User: A threonine sits just ahead of three consecutive histidines in a loop of this carbonic anhydrase from a Patescibacteria bacterium. How does a minibinder meet that site?

Target: MTTYTCEYCERKKAEALAIFCMDYRFHDALHDYIKNTLGIKHYDRVAVAGAGKSLLETHHHPDYIVLKKQIDLSAKLHDIQKVIIVHHTDCGAYGGVKAFEDTEHEKTKHLHDMNNIAKVIQEEILPGIEIIQVFLNLNVEGNNKKIRAEVISK

Starting binder: NKKIQEALKEIEKLVEKDFDKGAEKFIELLSKLAKDPKLLFKDDREFADNLRKELEEVVEKGKEEGDKEEALEFVLDMLKAAKRQFN

Reply: The binder's fourth helix lies against that threonine, target T58, while its third helix and the preceding loop reach target K53, F100 and K109. Every structure and outcome here comes from computation rather than experiment.

User: What does F41Y do in that binder loop?

Reply: It ranks better and becomes the working design. The ring still packs on target F100 and K109, and the tyrosine adds packing and a hydrogen bond with target E101, a plausible source of the gain.

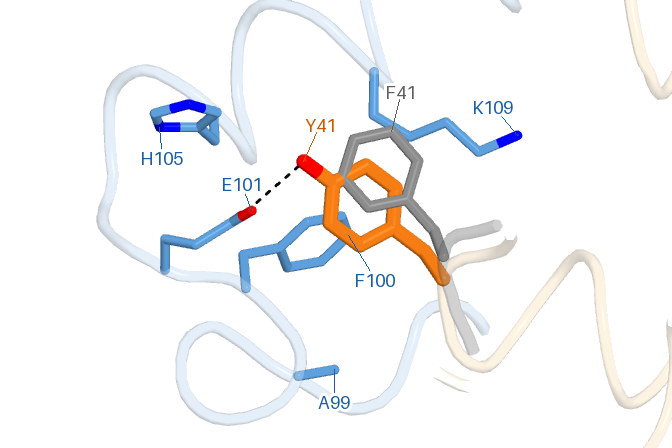
F41Y near target F100, E101 and K109, with the old side chain gray, the new one orange and target residues blue. The close-ups each come from a single predicted structure, whose polar contacts are dashed; the text follows the consensus of the predictions, so the two can differ.

User: And D43R+F47Y, in helix 3?

Reply: The calculation strongly disfavors it, and the binder cannot be placed reliably. D43 forms salt bridges with target K53 and K109, and F47 rests against target E57. Arginine may be repelled by those lysines, but neither change is tested alone.

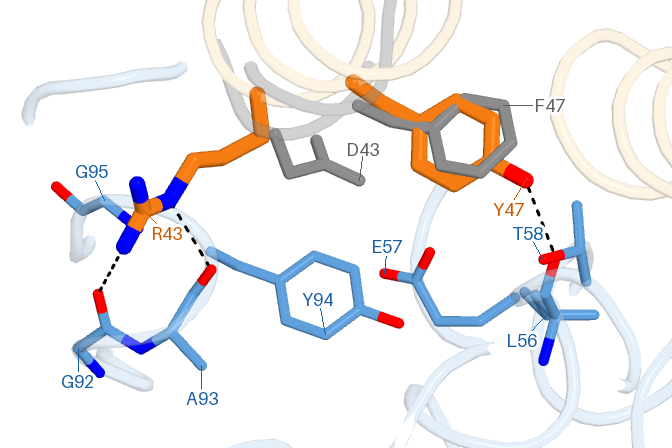
D43R+F47Y with target E57, T58 and Y94.

User: How about K42P+M78S?

Reply: This candidate scores below the working design. Proline settles against target A99, which the lysine only grazes, but serine in helix 4 nearly loses methionine's contact with target T58. Binder Y41 also stops packing on target E101. Either change could be responsible.

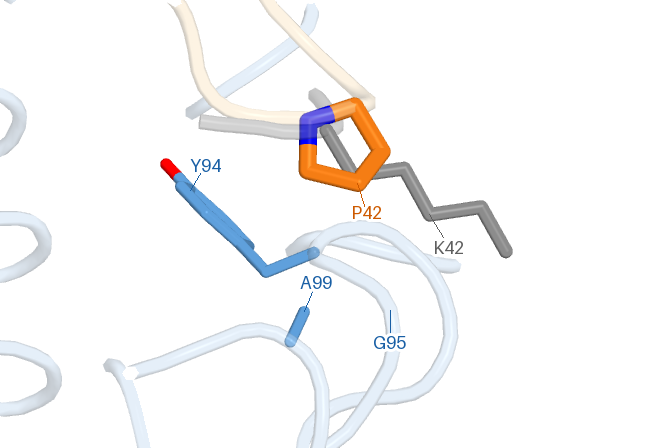
K42P beside target Y94, G95 and A99.

User: What about L40P+A81V?

Reply: The predicted effect is positive, and both are carried forward. In the loop, P40 makes a backbone hydrogen bond to target H105, where leucine has no lasting contact. Binder Y41 trades target E101 for H105, packing on it and bonding to its backbone. In helix 4, valine meets target T58 as alanine does. Proline may steady the loop and valine may fit more snugly, but their contributions cannot be separated.

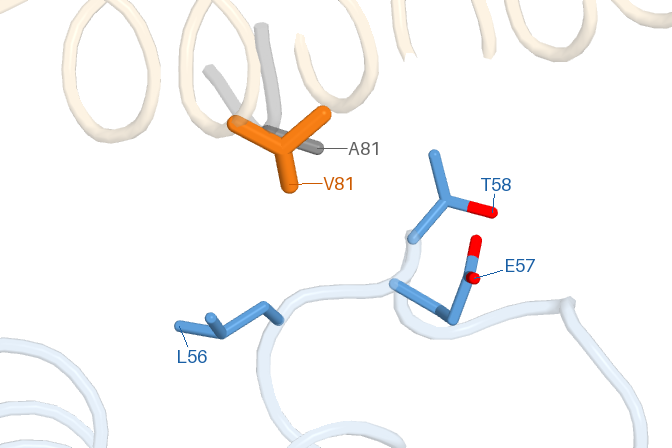
A81V beside target L56, E57 and T58.

User: What happens with E73F+V81A, in helix 4?

Reply: It ranks far worse. Position 73 stays clear of the target with either residue, and alanine still touches target T58. Binder E54 and R84 even gain contacts, so the interface offers no clear explanation.

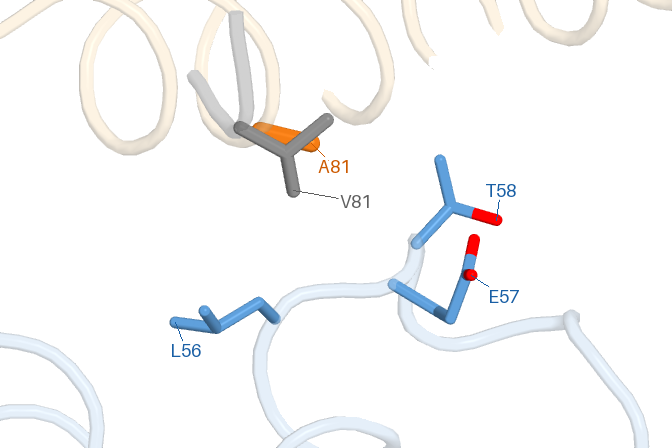
V81A beside target L56, E57 and T58.

User: And M78Q by itself?

Reply: It is predicted to weaken binding sharply. Glutamine hardly reaches target T58, which methionine packs against, and binder R84 loses its packing on target L56. A polar group may be unwelcome here.

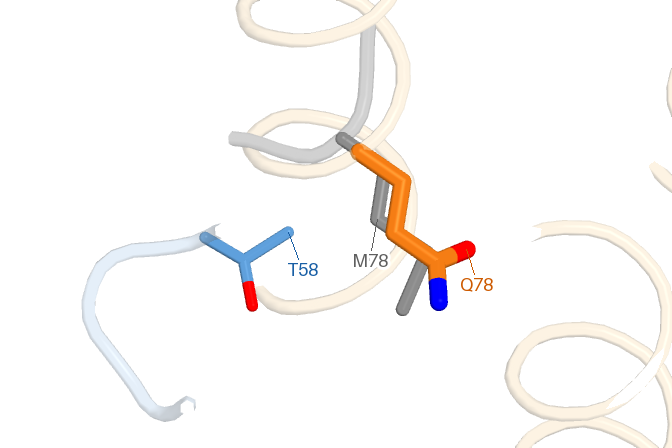
M78Q beside target T58.

User: What does D43E do?

Reply: The calculation disfavors it. Glutamate keeps the salt bridges to target K53 and K109 but leaves target Y94, and binder R84 stops packing on target L56. With charge unchanged, the shorter aspartate apparently fits better.

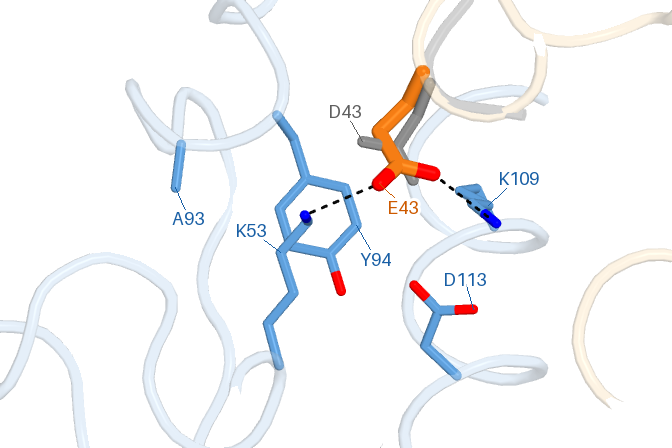
D43E among target K53, Y94, K109 and D113.

User: And F74L, in helix 4?

Reply: It ranks about level, so F74 stays. Leucine lies against target H60 as phenylalanine does, suggesting that this contact needs no aromatic ring.

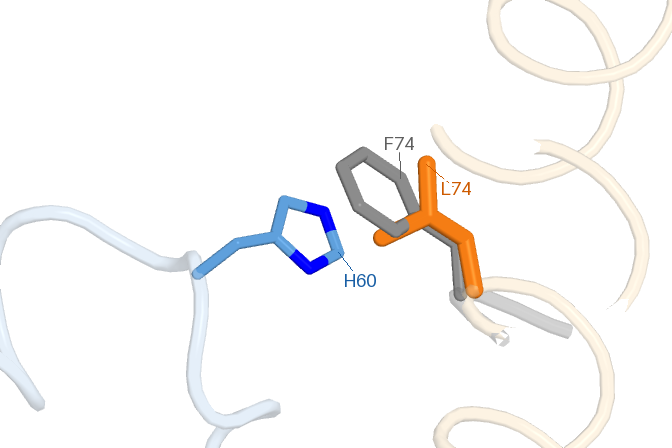
F74L beside target H60.

User: What about F74L+Q85H?

Reply: The pair scores far below the working design. L74 keeps its contact with target H60, while histidine, like glutamine, only brushes target K109 and H112. Farther away, binder P40 and Y41 lose their hydrogen bonds to target H105. Since F74L alone is neutral, Q85H is the likelier cause, perhaps by shifting the binder.

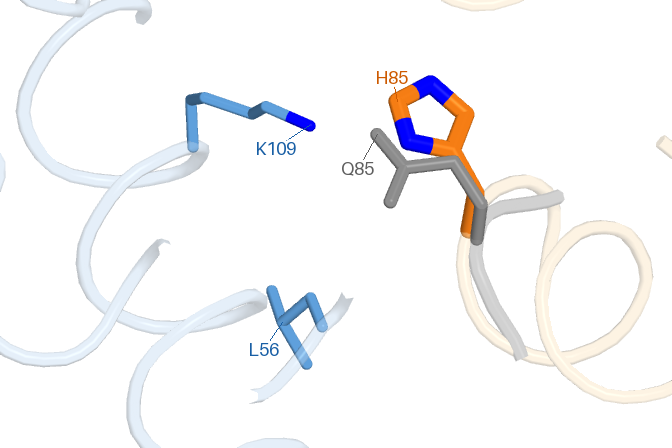
Q85H near target L56 and K109.

User: And P40F+F74L?

Reply: The predicted effect is negative. F40 packs on target H105 but gives up proline's backbone hydrogen bond, while L74 again meets target H60. This points to P40F, and suggests that loop geometry matters more than bulk.

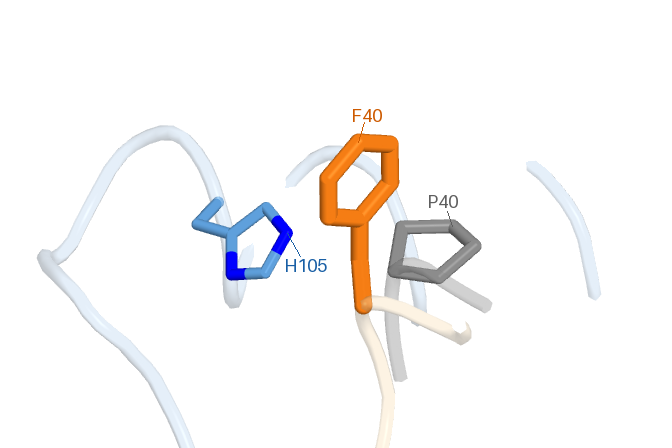
P40F beside target H105.

User: How does R52A+F74K fare?

Reply: The ranking is essentially unchanged, and neither is kept. Position 52, in helix 3, makes no steady contact before or after. Lysine replaces phenylalanine against target H60, presumably using the hydrocarbon part of its side chain.

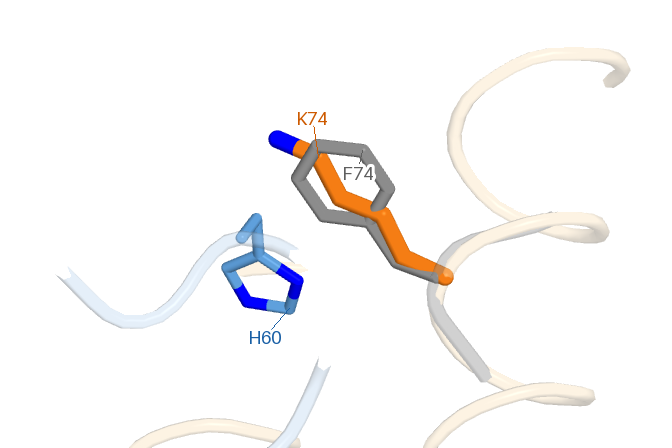
F74K beside target H60.

User: And F74K+M78A?

Reply: This one is favored by the calculation and becomes the working design. K74 maintains the packing on target H60, while alanine, unlike methionine, scarcely touches target T58. The contacts do not explain the gain, and neither change is tested alone. Still, methionine's packing looks dispensable, so the results with serine and glutamine may reflect polarity or alanine's greater preference for a helix.

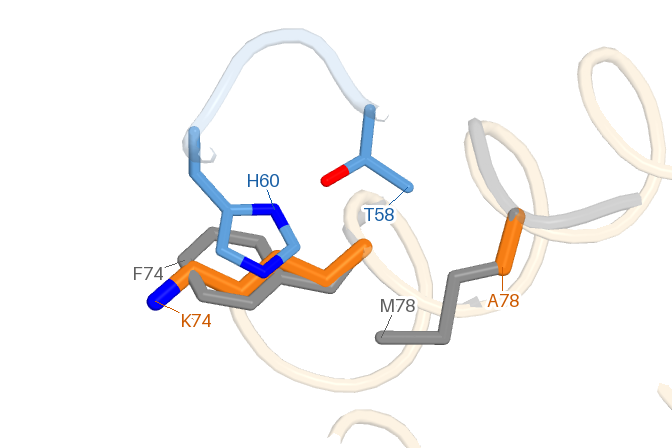
F74K+M78A beside target T58 and H60.

User: What does Y41S do?

Reply: It ranks worse. Serine keeps target F100 but loses tyrosine's packing on target H105 and K109 and its bond to the H105 backbone. Binder P40 and R84 lose hydrogen bonds too. A small hydroxyl side chain seemingly cannot span this patch.

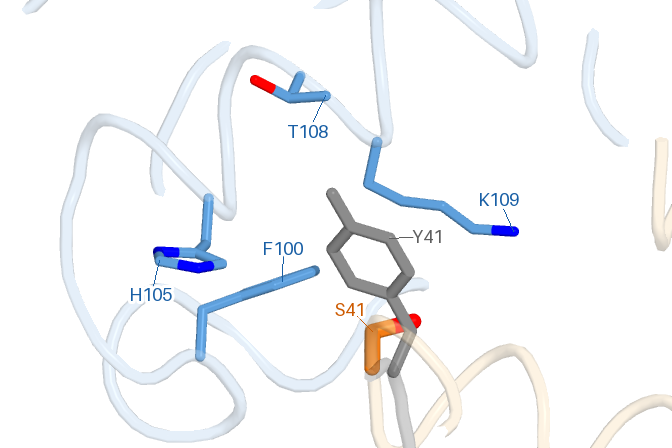
Y41S among target F100, H105 and K109.

User: And E54L+R84K?

Reply: The predicted effect is strongly negative. In helix 3, leucine removes a negative charge near target E57 but swaps a hydrogen bond to target T58 for packing. In helix 4, lysine forms a salt bridge with target E124 and retains contact with target N116 and V120, yet loses arginine's packing and hydrogen bond at target L56. Either loss could matter.

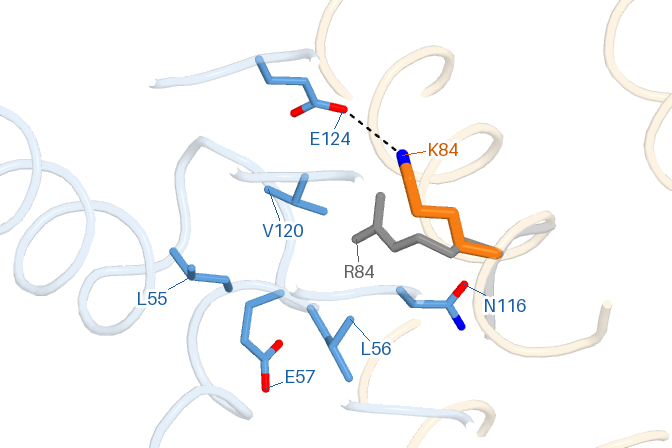
R84K among target L56, N116, V120 and E124.

User: What about K74F+R84N?

Reply: It scores far below the working design. Phenylalanine packs on target H60, as lysine does, and adds target T58. Asparagine makes only a backbone hydrogen bond to target N116, losing arginine's hold on target L56 and V120. Phenylalanine is tolerated in earlier designs, so the shorter residue at 84 is the main suspect, though it is not isolated.

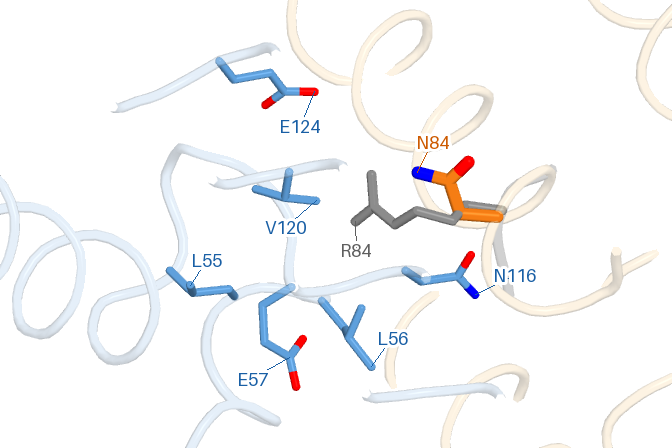
R84N among target L56, N116 and V120.

User: And D43N+V81A?

Reply: The pair is predicted to weaken binding greatly. Neutral asparagine loses the salt bridges to target K53 and K109, alanine retains little of valine's contact with target T58, and binder R84 loses its bond to the target L56 backbone. Both changes may contribute.

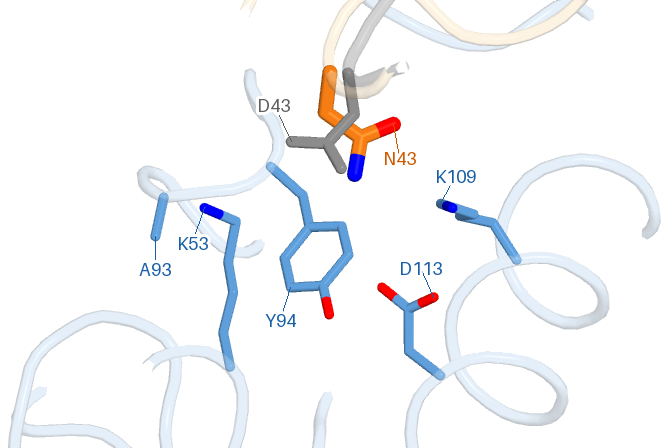
D43N among target K53, Y94, K109 and D113.

User: Which design comes out best overall?

Reply: The one carrying L40P+F41Y+F74K+M78A+A81V, which ranks far better than the start and has a confidently predicted interface.

Final binder: NKKIQEALKEIEKLVEKDFDKGAEKFIELLSKLAKDPKLPYKDDREFADNLRKELEEVVEKGKEEGDKEEALEKVLDALKVAKRQFN

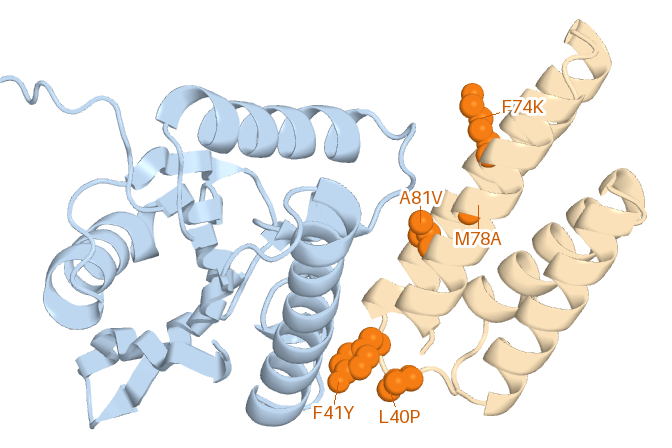
The final complex, with the target pale blue, the binder pale orange and side chains that differ from the start as orange spheres.

User: What does this target want from a binder?

Reply: The predictions favor proline at binder position 40 and tyrosine at 41, meeting the target's F100, H105 and K109 patch. They favor aspartate at 43, between target K53 and K109, where even glutamate falls short.

Along helix 4, they favor arginine at 84, reaching target L56, N116 and V120, and valine at 81 against target T58, though both preferences rest on paired changes. Position 74 accepts phenylalanine, leucine or lysine against target H60, and 78 accepts alanine alongside K74. Binder D44, D77, K80 and N87 also make polar contacts but are never varied.

The calculations argue against phenylalanine at 40, serine at 41 and glutamine at 78. Less certainly, they argue against removing the negative charge at 43, replacing the arginine at 84, or placing histidine at 85.